The target was the Antitoxin SocA-like Panacea domain-containing protein from Flavobacterium.

Target sequence: MYNPVTIVNYFIKKYPNDEQLTPMKLIKLTYIAYGWYLALSDGEQLVDEEPQAWDLGPVLPTLYESLKKYGGNKVKEPIFLKSAVNDAISDQDSDFLDFIWDKYGNCSGRELSAITHTKGTPWSLVYPKGYNLTLPKELVKKYYETKMHEILERAS

Starting nanobody, numbered sequentially along its chain: EVQLVESGGGVVQPGRSLRLSCAASGFIYIYDIMHWVRQAPGKGLEWIGNILAKSLIQYNPSLKSLVTISRDDSTNTLYLQMNSLRAEDTAIYYCARMGFLQLLLGGTGFHYDSWGKGTLVTVSS

Predicted complex (target, then binder):
């Protein structure tokens, strides 16, 4: 499991020319990666934080706290992380994150927010306004497993 | 480059069971899809089934009751268990790799990217 800031720093370092690399985009990309990783690894977590259902979709609260000072602006520099020892991302996981970017990286933070908080998403099943409830790991895993099955069915 | 080597083929009597192995010499990531495919003499390729992750297994409906696919990531090995073998199961059996993440990107831009040389199974009385 990685610190969520490690994942965010991977994107910041690799895609310095993306002018849409805002806190919202970074948070939603990390959530989407978390969801796909749960399905593809059969329950292993990419990050050591559980997401919550906020008004504009899933959020990693500790990651949000690290990013909120940037507001709606591009995050230009990697975020300081005291424990730099956990910054090493494996070859398997870096290839995975590259494909997450290839699929979703052209979206804005607003577009990724819309994708993650529509009807039928894990967010929609948990969310009541004002409570910021935890998104259960098994609910998120099930959602992305369903998407995985749909992709495999169409390729057959 | 990943290389795949099938083993466990041979001559078996009808009604017996056989377990085939597919060893990989490169990395197989948790999101790679591994397939078993066979080719009977004078016939085309027949898909047997696949495995993605530890638990997502699909079978050819016509073979589903006769076969079991499993994967051991610690030994980088794919298995095909075949039961109640029949003469019509005589074929060269291949394992093949497909990257799931490429399907996620485009859905159609990527097929089997690695194949083994196959292992011959002969079911004969």
């Amino acid at each position: 499991m990685y610190n969520p800031v490690t994942i965010v720093n991977y994107f910041i370092k690799k895609y310095p020319n993306d002018e849409q690399l805002t806190p919202m985009k970074l948070i939603k990309l990390t959530y989407i990666a978390y969801g796909w990783y749960l399905a593809l690894s059969d329950g292993e977590q990419l990050v050591d934080e559980e997401p919550q259902a906020w008004d504009l979709g899933p959020v990693l609260p500790t990651l949000y706290e690290s990013l909120k000072k940037y507001g709606g602006n591009k995050v230009k520099e990697p975020i300081f992380l005291k424990s730099a020892v956990n910054d090493a991302i494996s070859d398997q996981d870096s290839d995975f994150l590259d494909f997450i970017w290839d699929k979703y990286g052209n979206c804005s933070g607003r577009e990724l927010s819309a994708i993650t908080h529509t009807k039928g998403t894990p967010w929609s099943l948990v969310y009541p306004k004002g409570y910021n409830l935890t998104l259960p790991k098994e609910l998120v895993k099930k959602y992305y497993e369903t998407k995985m099955h749909e992709i495999l069915e169409r390729a057959s | 480059e990943v290389q795949l080597v099938e083993s466990g083929g041979g001559v078996v009597q009808p009604g017996r069971s056989l377990r085939l192995s597919c060893a990989a010499s490169g990395f197989i990531y948790i999101y790679d899809i591994m397939h078993w495919v066979r080719q009977a003499p004078g016939k085309g390729l027949e898909w047997i089934g696949n495995i993605l992750a530890k638990s997502l297994i699909q079978y050819n409906p016509s073979l589903k009751s006769l076969v079991t696919i499993s994967r051991d990531d610690s030994t980088n090995t794919l298995y095909l268990q075949m039961n109640s073998l029949r003469a019509e199961d005589t074929a060269i059996y291949y394992c093949a790799r497909m990257g799931f993440l490429q399907l996620l990107l485009g859905g159609t831009g990527f097929h089997y990217d690695s194949w083994g040389k196959g292992t011959l199974v002969t079911v004969s009385s």

All structures and binding outcomes here were predicted by computation, not measured.

## Round 1: I33L and L105F

Together, I33L and L105F made the nanobody far less likely to bind, by the model. Its Ile33 in CDR1 had rested on target Leu152, and its Leu105 in CDR3 on target Phe99, Asp102 and Lys103. The variant could not be placed reliably, and neither edit could be blamed alone.

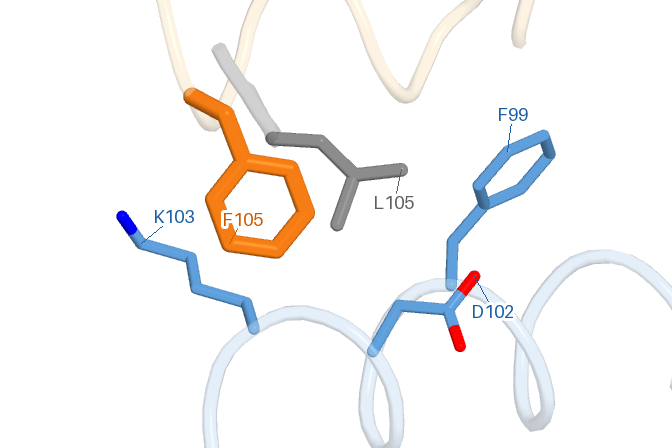
L105F beside target Phe99, Asp102 and Lys103, with the old side chain gray, the new one orange and target residues blue. Throughout, dashed lines are the polar contacts of just the one model drawn; the description keeps to bonds found in a majority of the models.

## Round 2: I30F and S55E

The pair I30F and S55E was inferior to the start by the score. Binder Ile30 had contacted target Tyr37, Ser41 and Gln92, while Ser55 in CDR2 hydrogen-bonded to target Asp42. A glutamate might repel that aspartate, but with two edits and no dependable pose, this remained a conjecture.

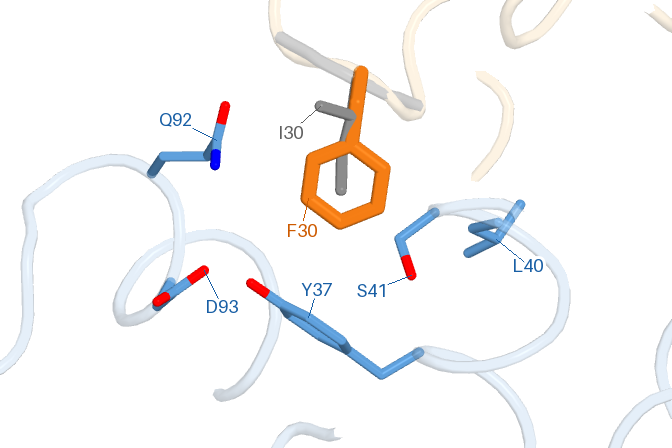
I30F among target Tyr37, Leu40, Ser41 and Gln92.

## Round 3: L52V

L52V left predicted affinity about the same and was not kept. In CDR2, Leu52 had touched a hydrophobic patch of target Leu40, Met148 and Leu152. The shorter valine lost Leu40 but held the other two, which apparently sufficed.

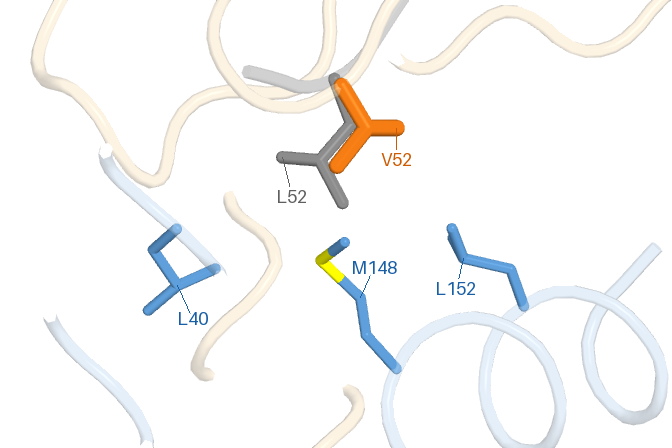
L52V with target Leu40, Met148 and Leu152.

## Round 4: Y31M

Y31M was expected to reduce affinity sharply. Tyr31 in CDR1 had lain against target Leu40, Gln92 and Phe96 and hydrogen-bonded to the Gln92 backbone. No trustworthy complex emerged with methionine, perhaps because a flexible chain substituted poorly for a flat, rigid ring.

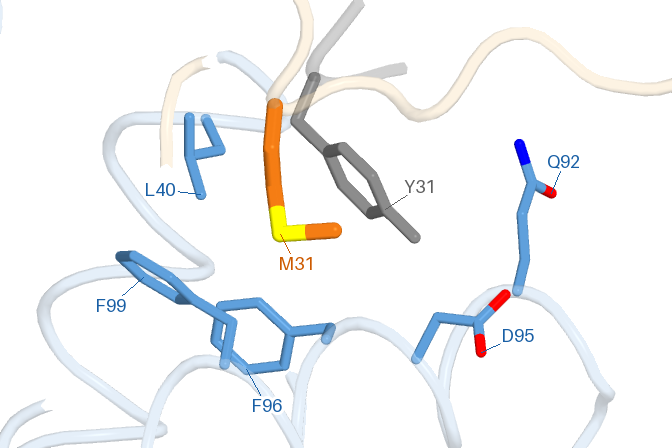
Y31M near target Leu40, Gln92, Asp95 and Phe96.

## Round 5: L52E

With L52E, the design was far inferior by the score, and its placement was uncertain. The edit put a carboxylate where leucine had met target Leu40, Met148 and Leu152. Since valine had been tolerated, the likely cost was stripping water from a charge to bury it in a nonpolar patch.

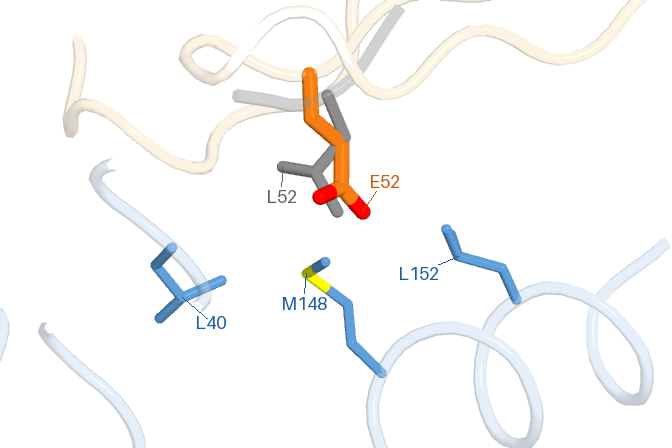
L52E laid onto the earlier design's pose, with target Leu40, Met148 and Leu152.

## Round 6: L105I

By the model, L105I made binding less likely. Binder Leu105 had leaned on target Phe99, Asp102 and Lys103, and the isoleucine variant had no well-defined pose. Isoleucine is the same size but branches closer to the backbone, so shape or loop conformation may have mattered.

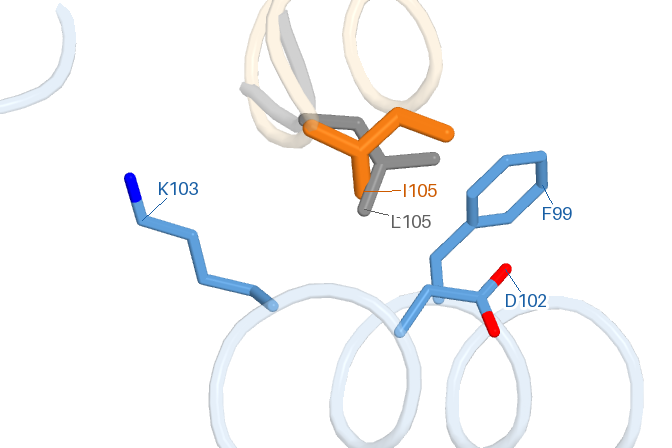
L105I next to target Phe99, Asp102 and Lys103.

## Round 7: Y29K

Y29K was expected to enhance affinity greatly, and the variant replaced the start as the current lead. Tyr29 in CDR1 had touched target Gln92 and hydrogen-bonded to Asp95. Lysine kept the first contact and formed a salt bridge with the aspartate, a plausible source of the gain. Hydrogen bonds also appeared from binder Gln58 to target Glu153 and between the backbones of binder Gly109 and target Ala155, so the benefit may not have been purely local.

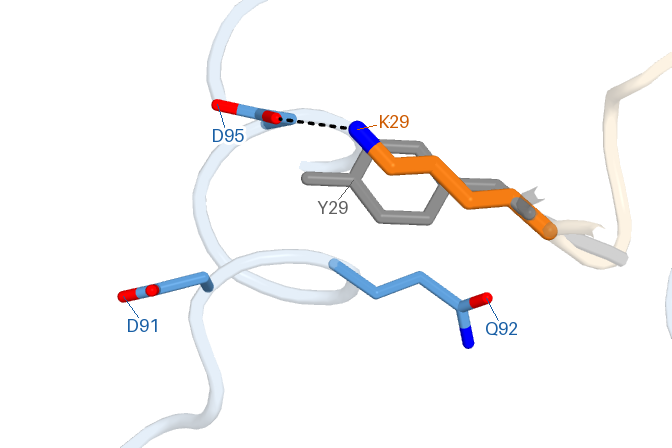
Y29K with target Asp91, Gln92 and Asp95.

## Round 8: Y31L

Y31L was far inferior to the current lead by the score. Leucine kept the tyrosine's contact with target Leu40 and reached Phe99, but lost Gln92, as did neighboring binder Ile30. Taken with the methionine result, this suggested that hydrophobicity alone was not enough at position 31.

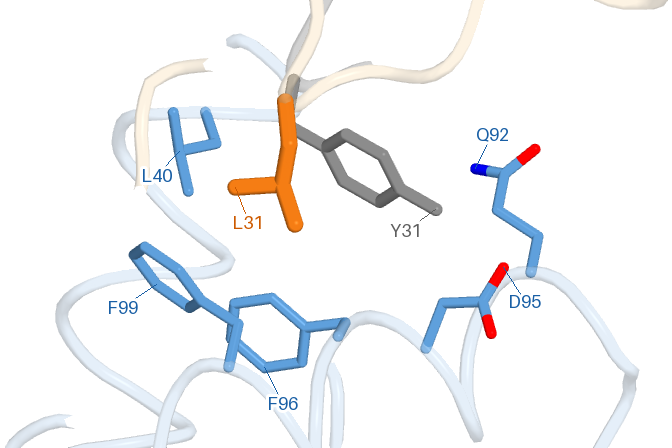
Y31L among target Leu40, Gln92, Phe96 and Phe99.

## Round 9: G99N

G99N made the design more likely to bind, by the model, and was carried forward. This CDR3 glycine had no persistent contact with the target, and asparagine only grazed target Phe99. The contacts did not explain the improvement, though replacing glycine can restrain a loop.

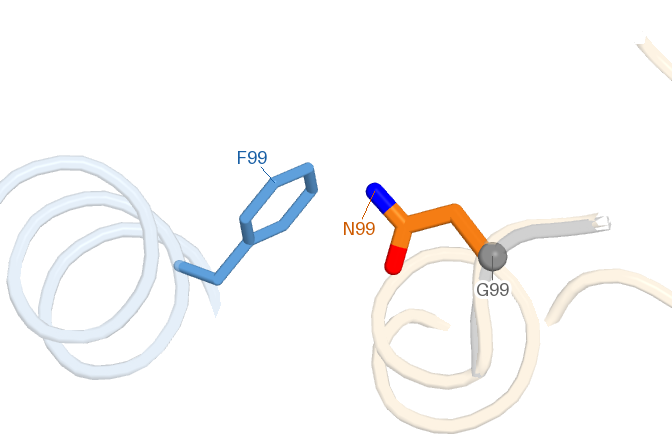
Binder edit G99N near target Phe99.

## Round 10: I30E

A large reduction in affinity was expected from I30E. Binder Ile30 had nestled among target Tyr37, Leu40, Ser41 and Gln92, with a backbone hydrogen bond to the last. Glutamate retained only Ser41, probably because this partly nonpolar site offered little to compensate its charge.

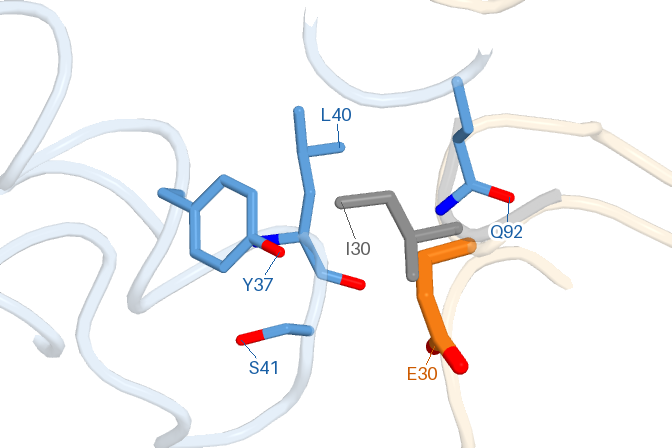
I30E with target Tyr37, Leu40, Ser41 and Gln92.

## Round 11: I30E and A53I

Combining I30E with A53I left the nanobody far less likely to bind than the current lead, by the model. Binder Glu30 again held only target Ser41. In CDR2, Ile53 merely brushed the target around Ala39, Leu40 and Met148, much as alanine had, and binder Leu52 lost target Leu40. The added bulk brought no evident rescue.

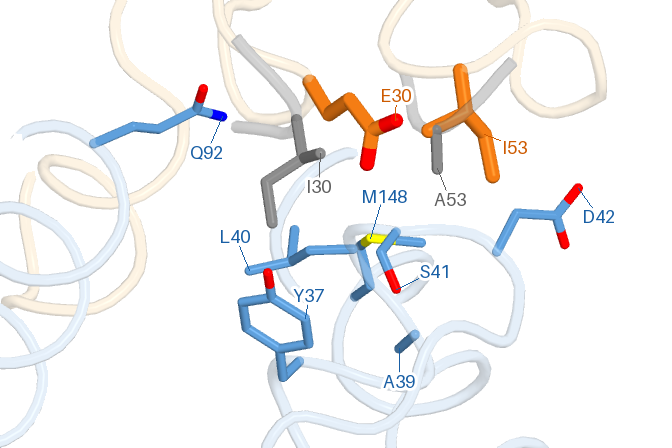
I30E and A53I with target Tyr37, Ala39, Leu40, Ser41, Gln92 and Met148.

## Round 12: I30Q and G109L

The variant carrying I30Q and G109L was far inferior by the score. Binder Gln30 kept target Leu40 and Ser41 but lost Tyr37 and Gln92, while Leu109 in CDR3 gave up glycine's faint contact with target Ala155. The resemblance to glutamate suggested that even an uncharged polar residue suited position 30 poorly, although G109L could have contributed.

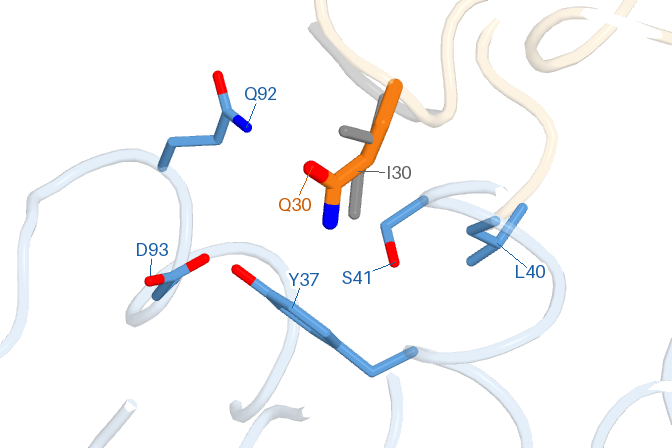
I30Q beside target Tyr37, Leu40, Ser41 and Gln92.

## Round 13: L56Y

L56Y was superior by the score and joined the current lead. Leu56 in CDR2 had covered target Met148, His149 and Leu152. Tyrosine kept the last two and hydrogen-bonded to target Glu153, while binder Ala53 picked up Met148. A ring with a polar tip may have suited this helix, where nonpolar and charged residues sat side by side.

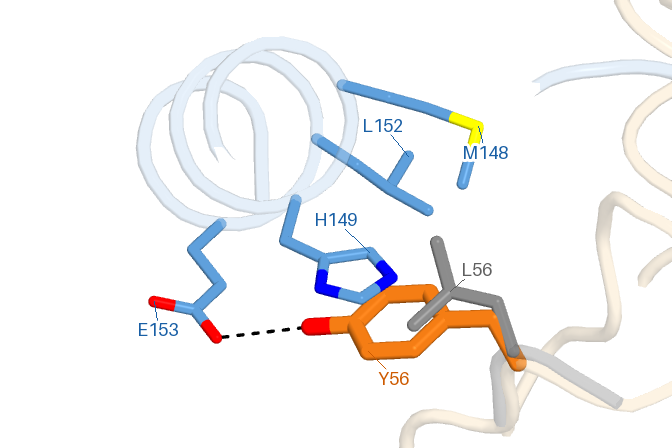
L56Y against target Met148, His149, Leu152 and Glu153.

## Round 14: I30V

After I30V, binding was about as likely as before, by the model, and isoleucine stayed. Valine lost target Tyr37 but preserved Leu40, Ser41 and Gln92, including the backbone hydrogen bond. A smaller side chain seemed acceptable provided it remained nonpolar.

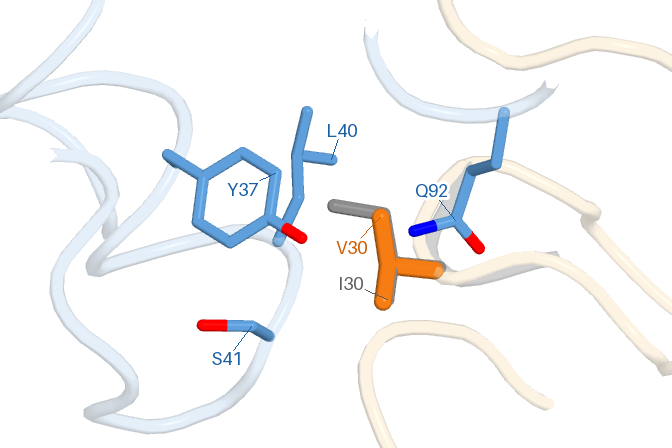
I30V among target Tyr37, Leu40, Ser41 and Gln92.

## Round 15: N50L

N50L was level with the current lead by the score and was not adopted. Either residue at this CDR2 position only skimmed target Leu152, so the extra hydrophobicity had little to act on. Several CDR1 contacts shifted without apparent net effect.

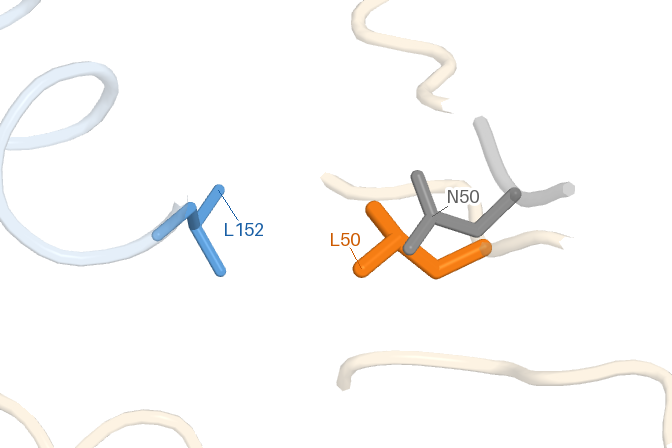
N50L near target Leu152.

## Round 16: Y31F

Y31F was expected to leave affinity essentially unchanged, and tyrosine was retained. In the current lead, binder Tyr31 rested on target Gln92, whereas phenylalanine also touched Leu40, Asp95 and Phe96. Set against methionine and leucine, this implied that the aromatic ring mattered and the hydroxyl was dispensable.

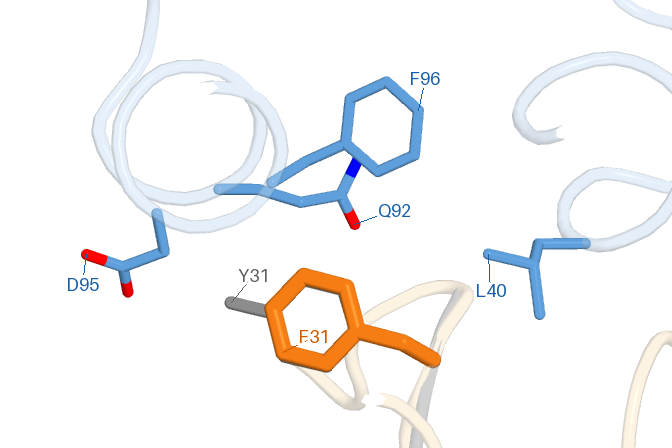
Y31F with target Leu40, Gln92, Asp95 and Phe96.

## Round 17: K54N and M98S

K54N and M98S together were expected to enhance affinity, and both were kept. In CDR2, Asn54 traded lysine's salt bridge with target Glu44 for a hydrogen bond to the target's Ala39 backbone, while staying against Asp42. Position 98 in CDR3 made no lasting target contact before or after.

Elsewhere, binder Tyr31 gained a hydrogen bond to target Asp95, binder Gln58 gained one to the target's Leu152 backbone, and framework Trp47 met target Ser156. The short amide may have helped the nanobody settle, but neither edit was tested alone.

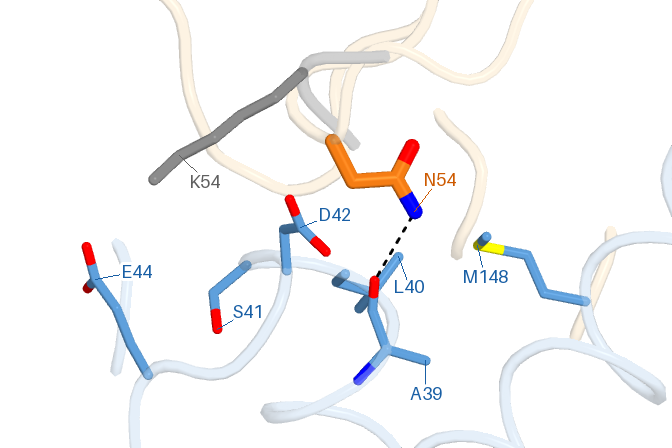
K54N with target Ala39, Asp42 and Glu44.

## Round 18: I30F

On its own, I30F was comparable to the current lead by the score and was not taken forward. Phenylalanine kept all of isoleucine's contacts and added target Phe96, but binder Tyr31 lost its contacts with target Gln92 and Asp95, possibly cancelling the gain. This cast suspicion on S55E in round 2, although the surrounding sequence had since changed.

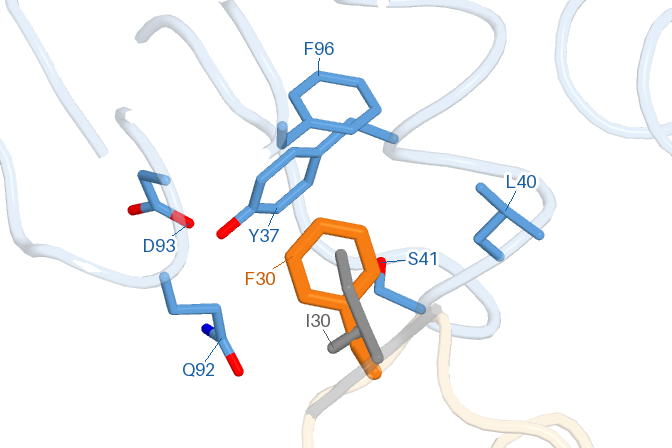
I30F among target Tyr37, Leu40, Ser41, Gln92 and Phe96.

## The final design and what the target wants

The best design came from round 17. It carried Y29K, K54N, L56Y, M98S and G99N and was far more likely to bind than the start, by the model, with a confidently predicted interface.

Final sequence: EVQLVESGGGVVQPGRSLRLSCAASGFIKIYDIMHWVRQAPGKGLEWIGNILANSYIQYNPSLKSLVTISRDDSTNTLYLQMNSLRAEDTAIYYCARSNFLQLLLGGTGFHYDSWGKGTLVTVSS

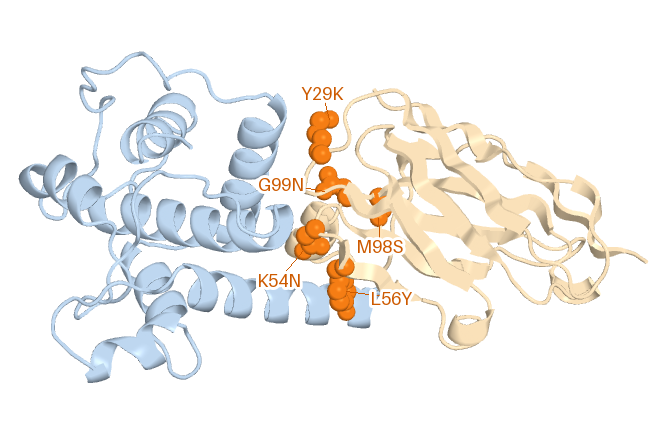
The whole final complex, with the target pale blue, the binder pale orange and side chains that differ from the start as orange spheres.

The predictions favored a largely hydrophobic surface laid across the target's helices. In CDR3, Phe100 contacted target Trp36, Leu40, Met148, Ile151 and Leu152, and binder leucines 101, 103, 104 and 105 extended that surface. Of these, only position 105 was varied, and leucine was preferred to isoleucine. Elsewhere on the binder, the model favored a nonpolar residue at 30 (isoleucine, valine or phenylalanine), an aromatic ring at 31, and leucine or valine at 52.

Around this core, it preferred lysine at binder position 29 near target Gln92 and Asp95, tyrosine at 56 against target His149 and Leu152, asparagine at binder position 99, and the binder pair Asn54 and Ser98. Neither the Lys29 salt bridge nor the Tyr56 hydrogen bond persisted in the final complex, so those residue choices were better supported than the particular bonds. The changes to avoid, by these predictions, were glutamate at binder position 30 or 52, probably glutamine at 30, and a nonaromatic replacement at 31.